This notebook followed a 63-residue, two-helix minibinder designed against the ribosomal RNA large subunit methyltransferase H (RlmH) of an unclassified member of the Bacillota. Enzymes of this family methylate a pseudouridine in 23S ribosomal RNA.

Target sequence: MRIGIAAIGKVKERYLQQAIDDYSRRISRYCRLDVRTAQEEPFADGDSQARLAQLRAAEGKRLLALVRPGSHVIACDLAGRERTSEELSALIAGLAVSGRSDIAFLIGGPRGYSPEVLARADDRVCFSRMTFPHQLMRVILLEQIYRAFKIDRNEPYHY

Starting binder: NERAEEIEKVIAALEKEGKKSIKKIKDPKERAKQAKRLAEMKESMAKFLDEMREELEEEEEEQ

Backbone model:
């Protein structure tokens, strides 16, 4: 099984990058994991809706270019279906059993996803309705994936 | 030890941003649900931190 995380924008804080590395190392016990980054489009307050759509489209194309052909695409989306850790664990396990061995999790930029990305996504998942900075979302996602494997393996981690 | 401190910073950032977001939620039922979710996320990261500390201690003893 391969899990790819495709995210917009570089992680700038050392403590966030260290956490990404630590969680990735642990998850690599269960699957092949990579974390890939695409460039964020610059934007300013007051940009027109047409300009924002262009920014999202450019970011969307870069994001989808990181996705392996035939991947099951899960967009991390505040407006998506809220899933528990148990539900995420069941989703990953079900994809593995069905022969869907390539999974891509997406993390969009601050301005959200393009329509092209949303149309490509096979699932739109929300882990909580709380708003977090998109750089912190990488650590949150990795923690959720790690917990999902711990649940699947009946290992003591989840409460 | 330096790695453990970085995870502690993540937990602090998670709590800060989570609490800020929860204060904006108008529905008390939804606020309570998200507060419980935040606590679960914090506890999960705290357990990860404990595992890291145990591994670092074992490595020091083996040296």
């Amino acid at each position: 099984m391969r899990i790819g995380i495709a995210a917009i924008g570089k992680v700038k804080e050392r403590y966030l990058q260290q956490a990404i590395d630590d969680y990735s190392r642990r998850i690599s016990r269960y699957c092949r994991l990579d974390v890939r980054t695409a460039q964020e489009e610059p934007f300013a307050d007051g940009d027109s809706q047409a300009r924002l759509a262009q920014l999202r489209a450019a970011e969307g194309k870069r994001l989808l270019a990181l996705v392996r052909p035939g991947s099951h695409v899960i967009a991390c989306d505040l407006a998506g279906r809220e899933r528990t850790s148990e539900e995420l664990s069941a989703l990953i396990a079900g994809l593995a059993v069905s022969g869907r061995s390539d999974i891509a999790f997406l993390i969009g930029g601050p301005r959200g996803y393009s329509p092209e990305v949303l149309a490509r996504a096979d699932d739109r998942v929300c882990f909580s309705r709380m708003t977090f900075p998109h750089q912190l979302m990488r650590v949150i996602l990795l923690e959720q994936i790690y917990r999902a494997f711990k649940i699947d393996r009946n290992e003591p981690y989840h409460y | 030890n330096e790695r453990a401190e970085e995870i502690e910073k993540v937990i602090a950032a998670l709590e800060k941003e989570g609490k800020k977001s929860i204060k904006k939620i108008k529905d008390p039922k939804e606020r309570a649900k998200q507060a419980k979710r935040l606590a679960e996320m914090k506890e999960s990261m705290a357990k990860f931190l404990d595992e890291m500390r145990e591994e670092l201690e074992e490595e020091e003893e083996e040296q």

The binder's site on the target mixed greasy and charged surface. Y15, L16, M130, F132, P133, L136, V139 and I140 offered nonpolar or aromatic contacts. R14, R25, R26, R29, R147 and K150 carried positive charge, while D22, E82 and E143 carried negative charge.

All structures and binding outcomes here were computed, not measured. Each mutant was built on the baseline, the best design so far, and took its place only if predicted to bind better.

### Mutant 1: E43M and M45Y

Note on E43M with M45Y, both on the binder's helix 2: predicted binding went down against the baseline. E43 had made no steady contact, and M43 now touched the target's Y159. M45 had rested on I140 and E143. Y45 gave up I140 but reached Y23 and V139, with a hydrogen bond to V139's backbone. The binder's F48 also lost Y146. The lost nonpolar contact with I140 may have mattered, but the new contacts left the result only partly explained.

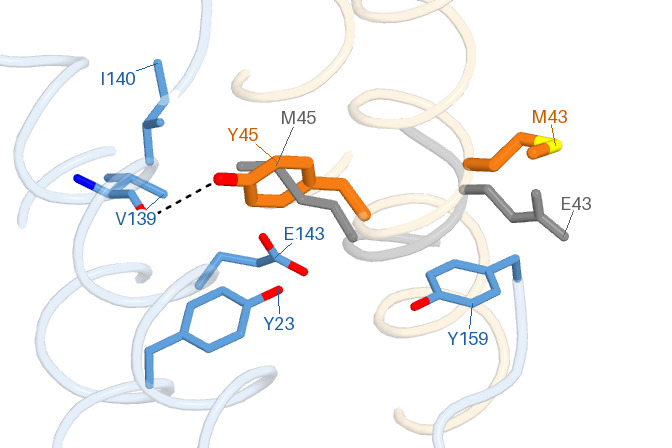
Close-up of E43M and M45Y near target residues Y23, V139, I140, E143 and Y159, with the old side chains gray, the new ones orange and the target blue. In every panel, a dashed line is a polar contact in that particular model; a bond that most other predictions lack is treated as absent in the text.

### Mutant 2: S21V and F48Y

The S21V and F48Y variant was a drop, predicted to bind the target worse than the baseline. On helix 1, S21 had hydrogen-bonded to the backbone of the target's T131; V21 kept only M130. On helix 2, Y48 held all of F48's neighbors (D22, Y23, R26 and Y146) and added a hydrogen bond to D22's backbone. Valine's side chain cannot hydrogen-bond, which probably contributed, though the pair was never split.

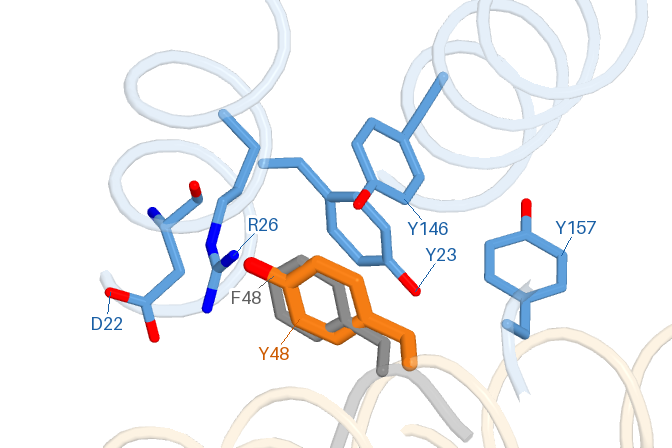
Close-up of F48Y near target residues D22, Y23, R26, Y146 and Y157.

### Mutant 3: E30L and K47E

Variant E30L with K47E on the binder's helix 2: predicted affinity increased relative to the baseline. E30 had sat near the target's E82, like charge facing like. L30 made no steady contact there. K47 had lain against Y157 and Y159, whereas E47 came only loosely near R147. The gain plausibly came from easing repulsion at E82 and placing negative charge near R147, but the two effects could not be separated. Both replacements entered the baseline.

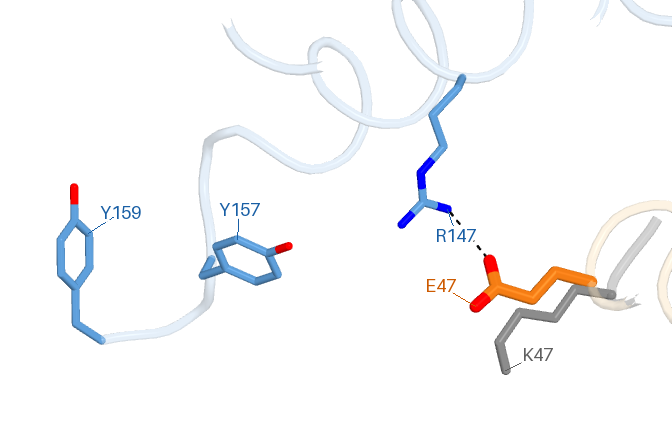
Close-up of K47E near target residues R147, Y157 and Y159.

### Mutant 4: F48L and E55Q

The grip of the F48L and E55Q variant on the target was predicted to loosen relative to the new baseline. Both positions were on helix 2. F48 had covered D22, Y23, R26 and Y146; L48 kept only Y23 and R26. E55 had formed a salt bridge with R26, and Q55 merely came near R25 and R26. A smaller side chain and a lost charge pair both fit the decline.

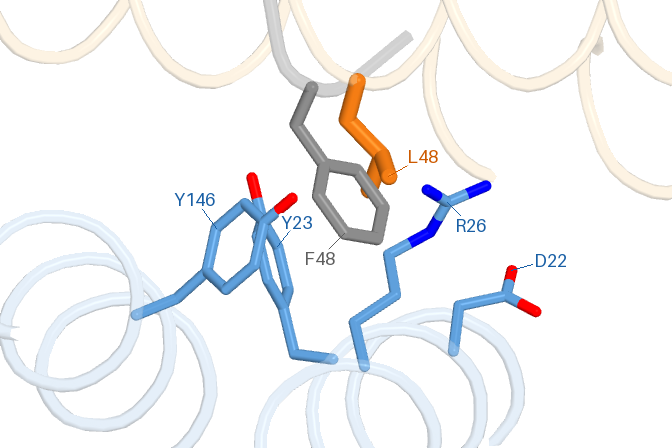
Close-up of F48L near target residues D22, Y23, R26 and Y146.

### Mutant 5: I7Y and M41A

Note on I7Y with M41A: predicted binding went down, and the baseline stood. On helix 1, Y7 kept I7's contact with the target's A19 and gained both contact and a hydrogen bond with Y23. On helix 2, M41 had rested on F132 and I140, but A41 reached nothing steadily. The binder's R37 gained a salt bridge with E82 while losing M130 and Q144. The emptied nonpolar contact at position 41 was the likelier cost.

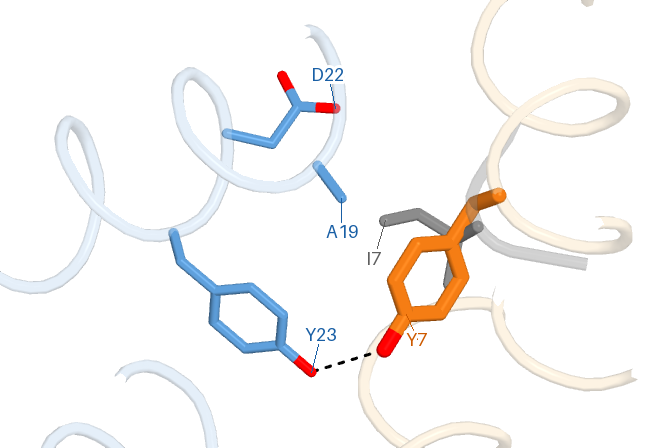
Close-up of I7Y near target residues A19, D22 and Y23.

### Mutant 6: K9S and F48L

The K9S and F48L variant was another drop, predicted to bind worse than the baseline. S9, on helix 1, still touched the target's Y15, as K9 had. L48 again lost D22 and Y146. This was F48L's second decline with a different partner, which made the shrunken aromatic a reasonable suspect without proving it.

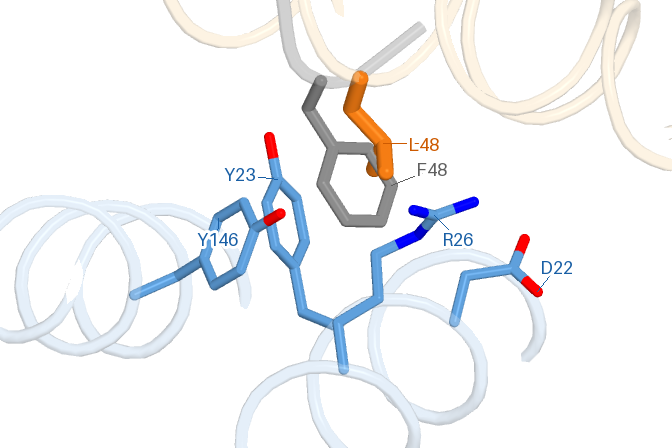
Close-up of F48L, here paired with K9S, near target residues D22, Y23, R26 and Y146.

### Mutant 7: E6L and S44G

Variant E6L with S44G on the binder: predicted affinity increased relative to the baseline. On helix 1, E6 had paired with the target's R14 while touching Y15 and Q18. L6 gave up the salt bridge but kept both neighbors. On helix 2, S44 had hydrogen-bonded to E143, whereas G44 only came near Y23, E143 and R147. The binder's M45 also gained V139. Leucine may suit Y15's aromatic surface better than a charge, yet the lost polar contacts left the gain partly unexplained. Both replacements were carried forward.

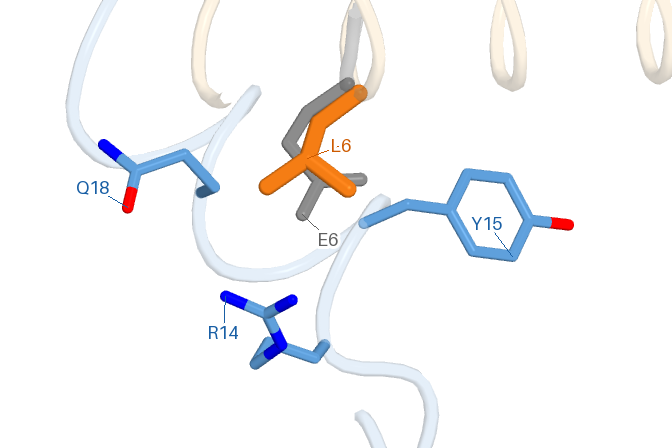
Close-up of E6L near target residues R14, Y15 and Q18.

### Mutant 8: E2N and L6V

The grip of the E2N and L6V variant neither tightened nor loosened in the prediction, so the baseline was kept. Both positions were on helix 1. E2 had formed a salt bridge with the target's R14, while N2 made no steady contact. V6 held Y15 and Q18 and added A19. The lost charge pair may have been offset at position 6, or may have mattered little.

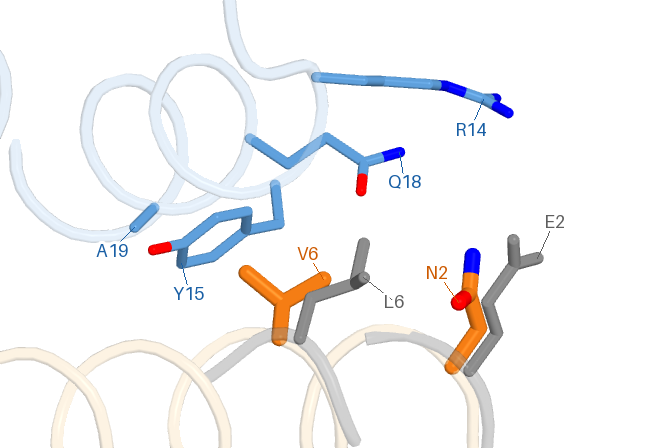
Close-up of E2N and L6V near target residues R14, Y15, Q18 and A19.

### Mutant 9: A13L and L14F

Note on A13L with L14F, neighbors on helix 1: predicted binding stayed put, about level with the baseline. L13 kept A13's contact with the target's Y15 and added L136. F14 kept F132 and I140 and also added L136. Elsewhere, the binder's E17 lost L136 and M41 lost F132. The larger nonpolar side chains probably just redistributed contact across the same surface.

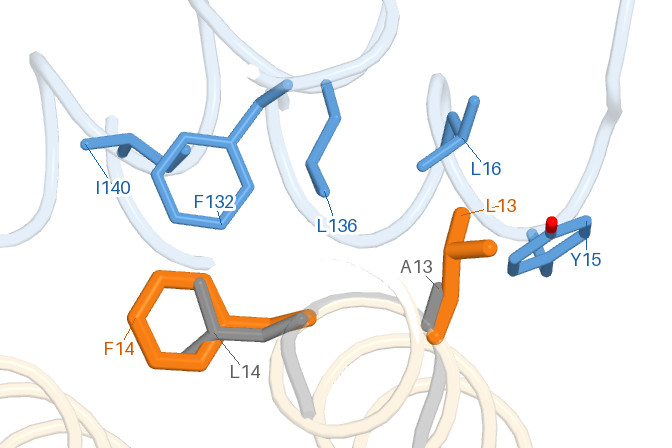
Close-up of A13L and L14F near target residues Y15, L16, F132, L136 and I140.

### Mutant 10: M45A and F48R

The M45A and F48R variant was a steep drop, predicted to bind far worse than the baseline. Both positions were on helix 2. M45 had covered V139, I140 and E143, while A45 only came near Y23 and E143. R48 gained a salt bridge with E143 and kept Y23 and Y146, but lost D22 and R26. On helix 1, R3 lost its salt bridge with D22. One new charge pair apparently could not repay the nonpolar contact removed.

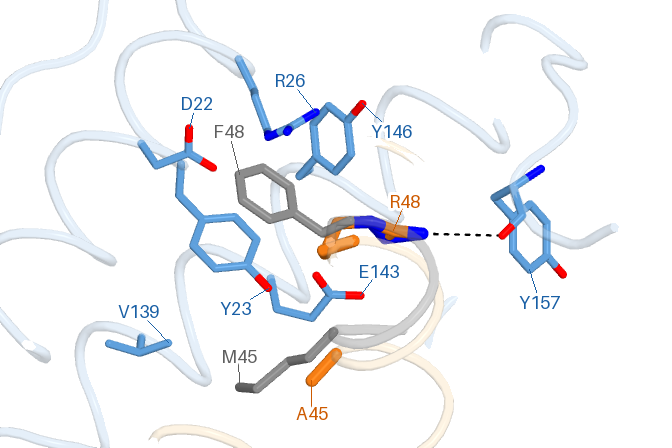
Close-up of M45A and F48R near target residues D22, Y23, R26, V139, E143, Y146 and Y157.

### Mutant 11: Q34D and E51R

Variant Q34D with E51R on helix 2: predicted affinity decreased relative to the baseline. Q34 had hydrogen-bonded to the backbone of the target's R129 and touched R129 and M130. D34 kept M130 but sat near the like-charged E82. E51 had formed salt bridges with R26 and K150 and a hydrogen bond with Y146; R51 instead faced R26 with the same charge. Like charges at both positions fit the decline.

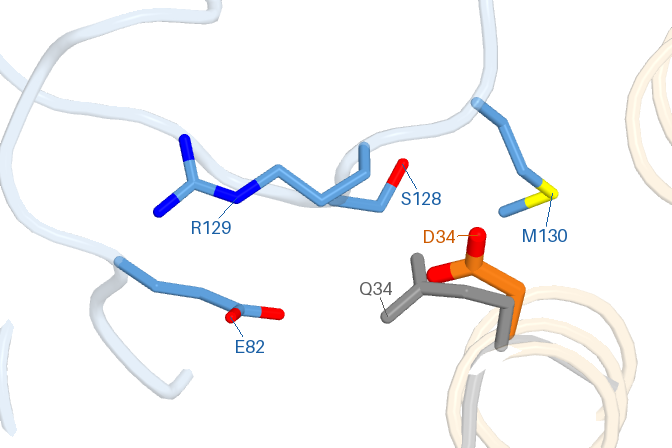
Close-up of Q34D near target residues E82, S128, R129 and M130.

### Mutant 12: K9D and Q34H

The grip of the K9D and Q34H variant was predicted to loosen, and the baseline held. D9 still touched the target's Y15. H34 kept R129 and M130 but lost the hydrogen bond to R129's backbone. The binder's E55 gained a salt bridge with R25. The missing hydrogen bond was a possible cause, although K9D could have contributed.

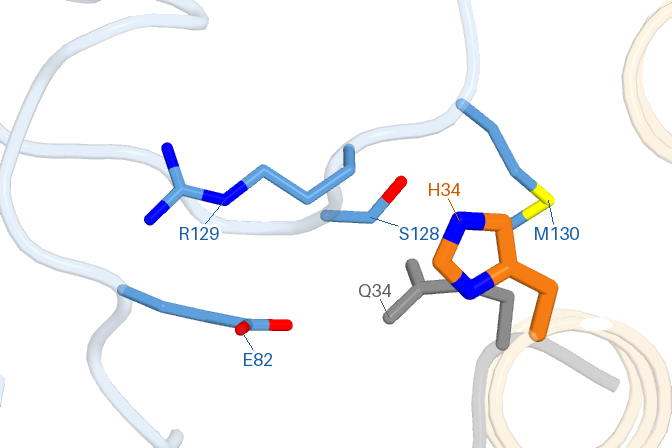
Close-up of Q34H near target residues E82, S128, R129 and M130.

### Mutant 13: L14A and E55Q

Note on L14A with E55Q: predicted binding went down against the baseline. On helix 1, L14 had rested on the target's F132 and I140, while A14 only grazed F132 and L136. On helix 2, E55 had paired with R26 and R29, and Q55 was left merely near R26. Lost nonpolar bulk and lost charge both fit, and the pair did not apportion blame.

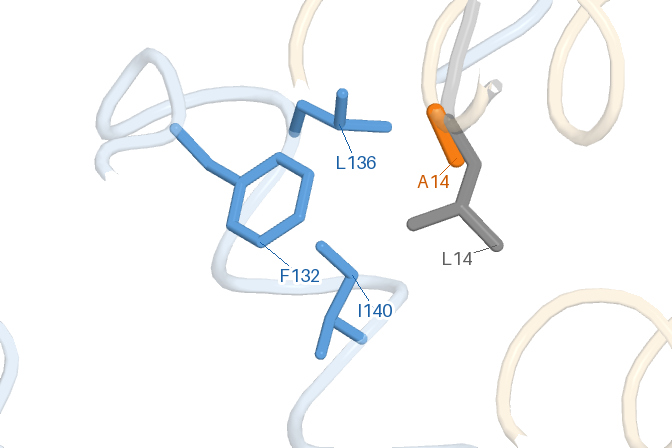
Close-up of L14A near target residues F132, L136 and I140.

### Mutant 14: Q34L and E51Y

The Q34L and E51Y variant was a drop, predicted to bind worse than the baseline. L34 still covered the target's R129 and M130, but without the hydrogen bond to R129's backbone. Y51 came near R26 and Y146 but lost E51's salt bridges with R26 and K150. Neither new side chain could replace the polar or charged role of the old one, a likely reason for the decline.

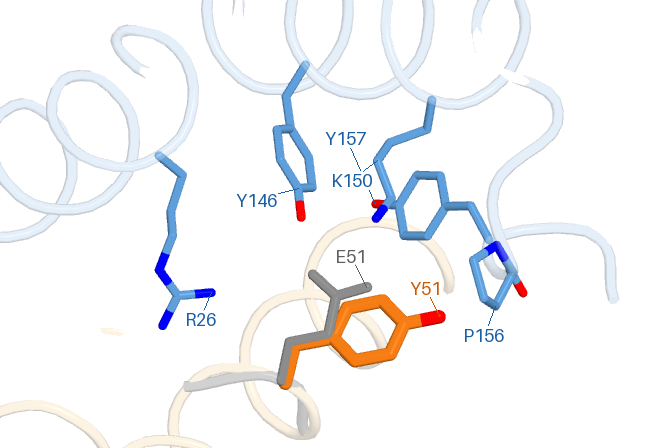
Close-up of E51Y near target residues R26, Y146, K150, P156 and Y157.

### Mutant 15: G18L and Q34E

Variant G18L with Q34E on the binder: predicted affinity decreased sharply relative to the baseline. G18, on helix 1, had lain close to the target's M130 and F132, and Q34 had held R129 and M130. The mutant's modelled placement was too uncertain to read new contacts. Leucine's added bulk at the glycine was a possible cause, but no contacts could confirm it.

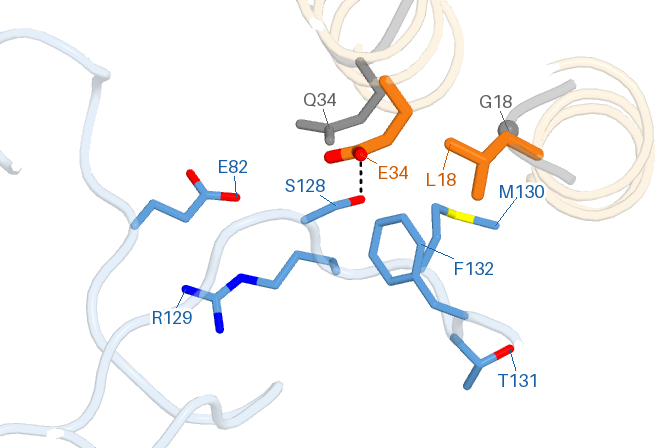
Close-up of G18L and Q34E near target residues E82, S128, R129, M130, T131 and F132.

### Mutant 16: R37N and M45W

The grip of the R37N and M45W variant was predicted to loosen relative to the baseline. Both positions were on helix 2. R37 had hydrogen-bonded to F127's backbone and to Q144 while touching S128 and M130. N37 kept S128 and gained a hydrogen bond to E82. W45 kept E143 but lost V139 and I140, and the binder's M41 lost F132 and I140. The shorter side chain at 37 and the lost nonpolar contacts both fit.

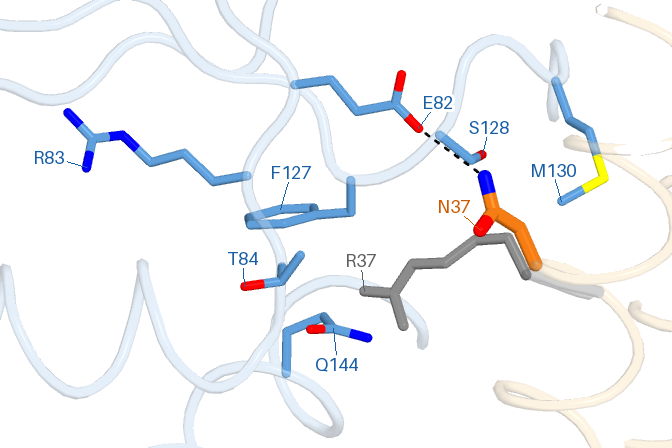
Close-up of R37N near target residues E82, R83, T84, F127, S128, M130 and Q144.

### Mutant 17: G18V and I22V

Note on G18V with I22V, both on helix 1: predicted binding went down, and by a large margin. V18 made no steady contact, and V22 only grazed the target's M130, which I22 had covered. The binder's R37 also lost S128 and M130. Bulk at position 18 was again a plausible problem, though the smaller side chain at 22 could have added to it.

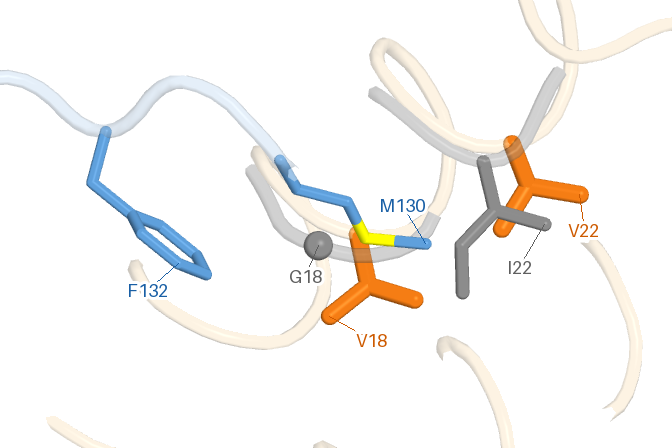
Close-up of G18V and I22V near target residues M130 and F132.

### Mutant 18: K9M and G18D

The K9M and G18D variant was a severe drop, predicted to bind far worse than the baseline. K9 had touched the target's Y15, and G18 had lain near M130 and F132. As with G18L, the modelled placement was too uncertain to show what replaced those contacts. Aspartate brought both size and charge to the glycine position, but the contacts could not settle the cause.

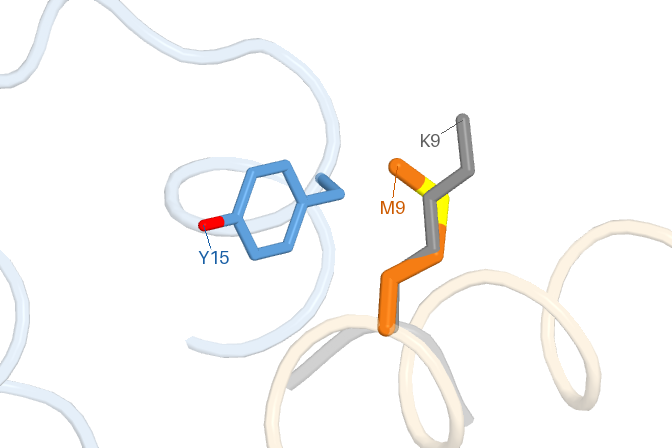
Close-up of K9M near target residue Y15.

### Final design

The best design was the baseline set by mutant 7, which carried E6L, E30L, S44G and K47E. It was predicted to bind better than the starting binder, with a confidently modelled interface.

Final binder: NERAELIEKVIAALEKEGKKSIKKIKDPKLRAKQAKRLAEMKEGMAEFLDEMREELEEEEEEQ

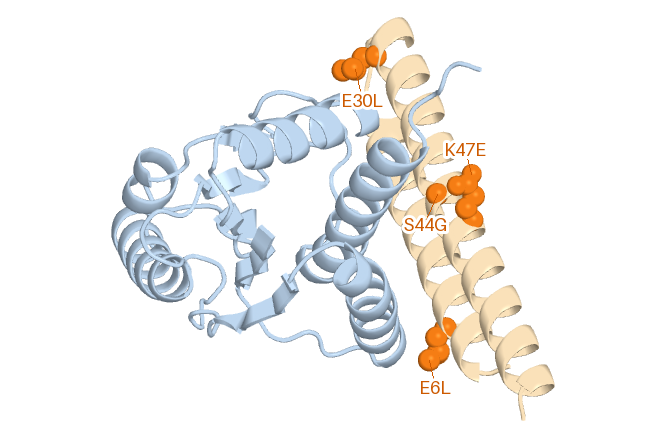
The whole final complex, with the target pale blue, the binder pale orange and the side chains that differ from the start shown as orange spheres.

### What this target wants from a binder

The predictions favored a nonpolar core with charges matched around it. Binder positions 14, 41 and 45 faced the target's F132, V139 and I140, and called for nonpolar side chains of fair size. Alanine appeared in a losing pair at each. Phenylalanine at 14 held level, but tyrosine and tryptophan at 45 did not, so larger was not always better. Position 48 favored phenylalanine over D22, Y23, R26 and Y146; tyrosine, leucine and arginine all came with declines. Leucine or valine served at position 6, beside Y15.

Around that core, the target's R26, R29 and K150 favored acidic side chains at 51 and 55, and every replacement tried there accompanied a loss. Near E82, added negative charge was best avoided. Glutamine at 34 looked valuable for its hydrogen bond to R129's backbone, since aspartate, histidine, leucine and glutamate all appeared in losing pairs.

Glycine at 18 gave the strongest warning: leucine, valine and aspartate each coincided with a large predicted loss. Lysine at 9 was also best left alone, though its contact with Y15 did not explain why. Because every mutant carried two replacements, these remained preferences drawn from patterns, not isolated effects.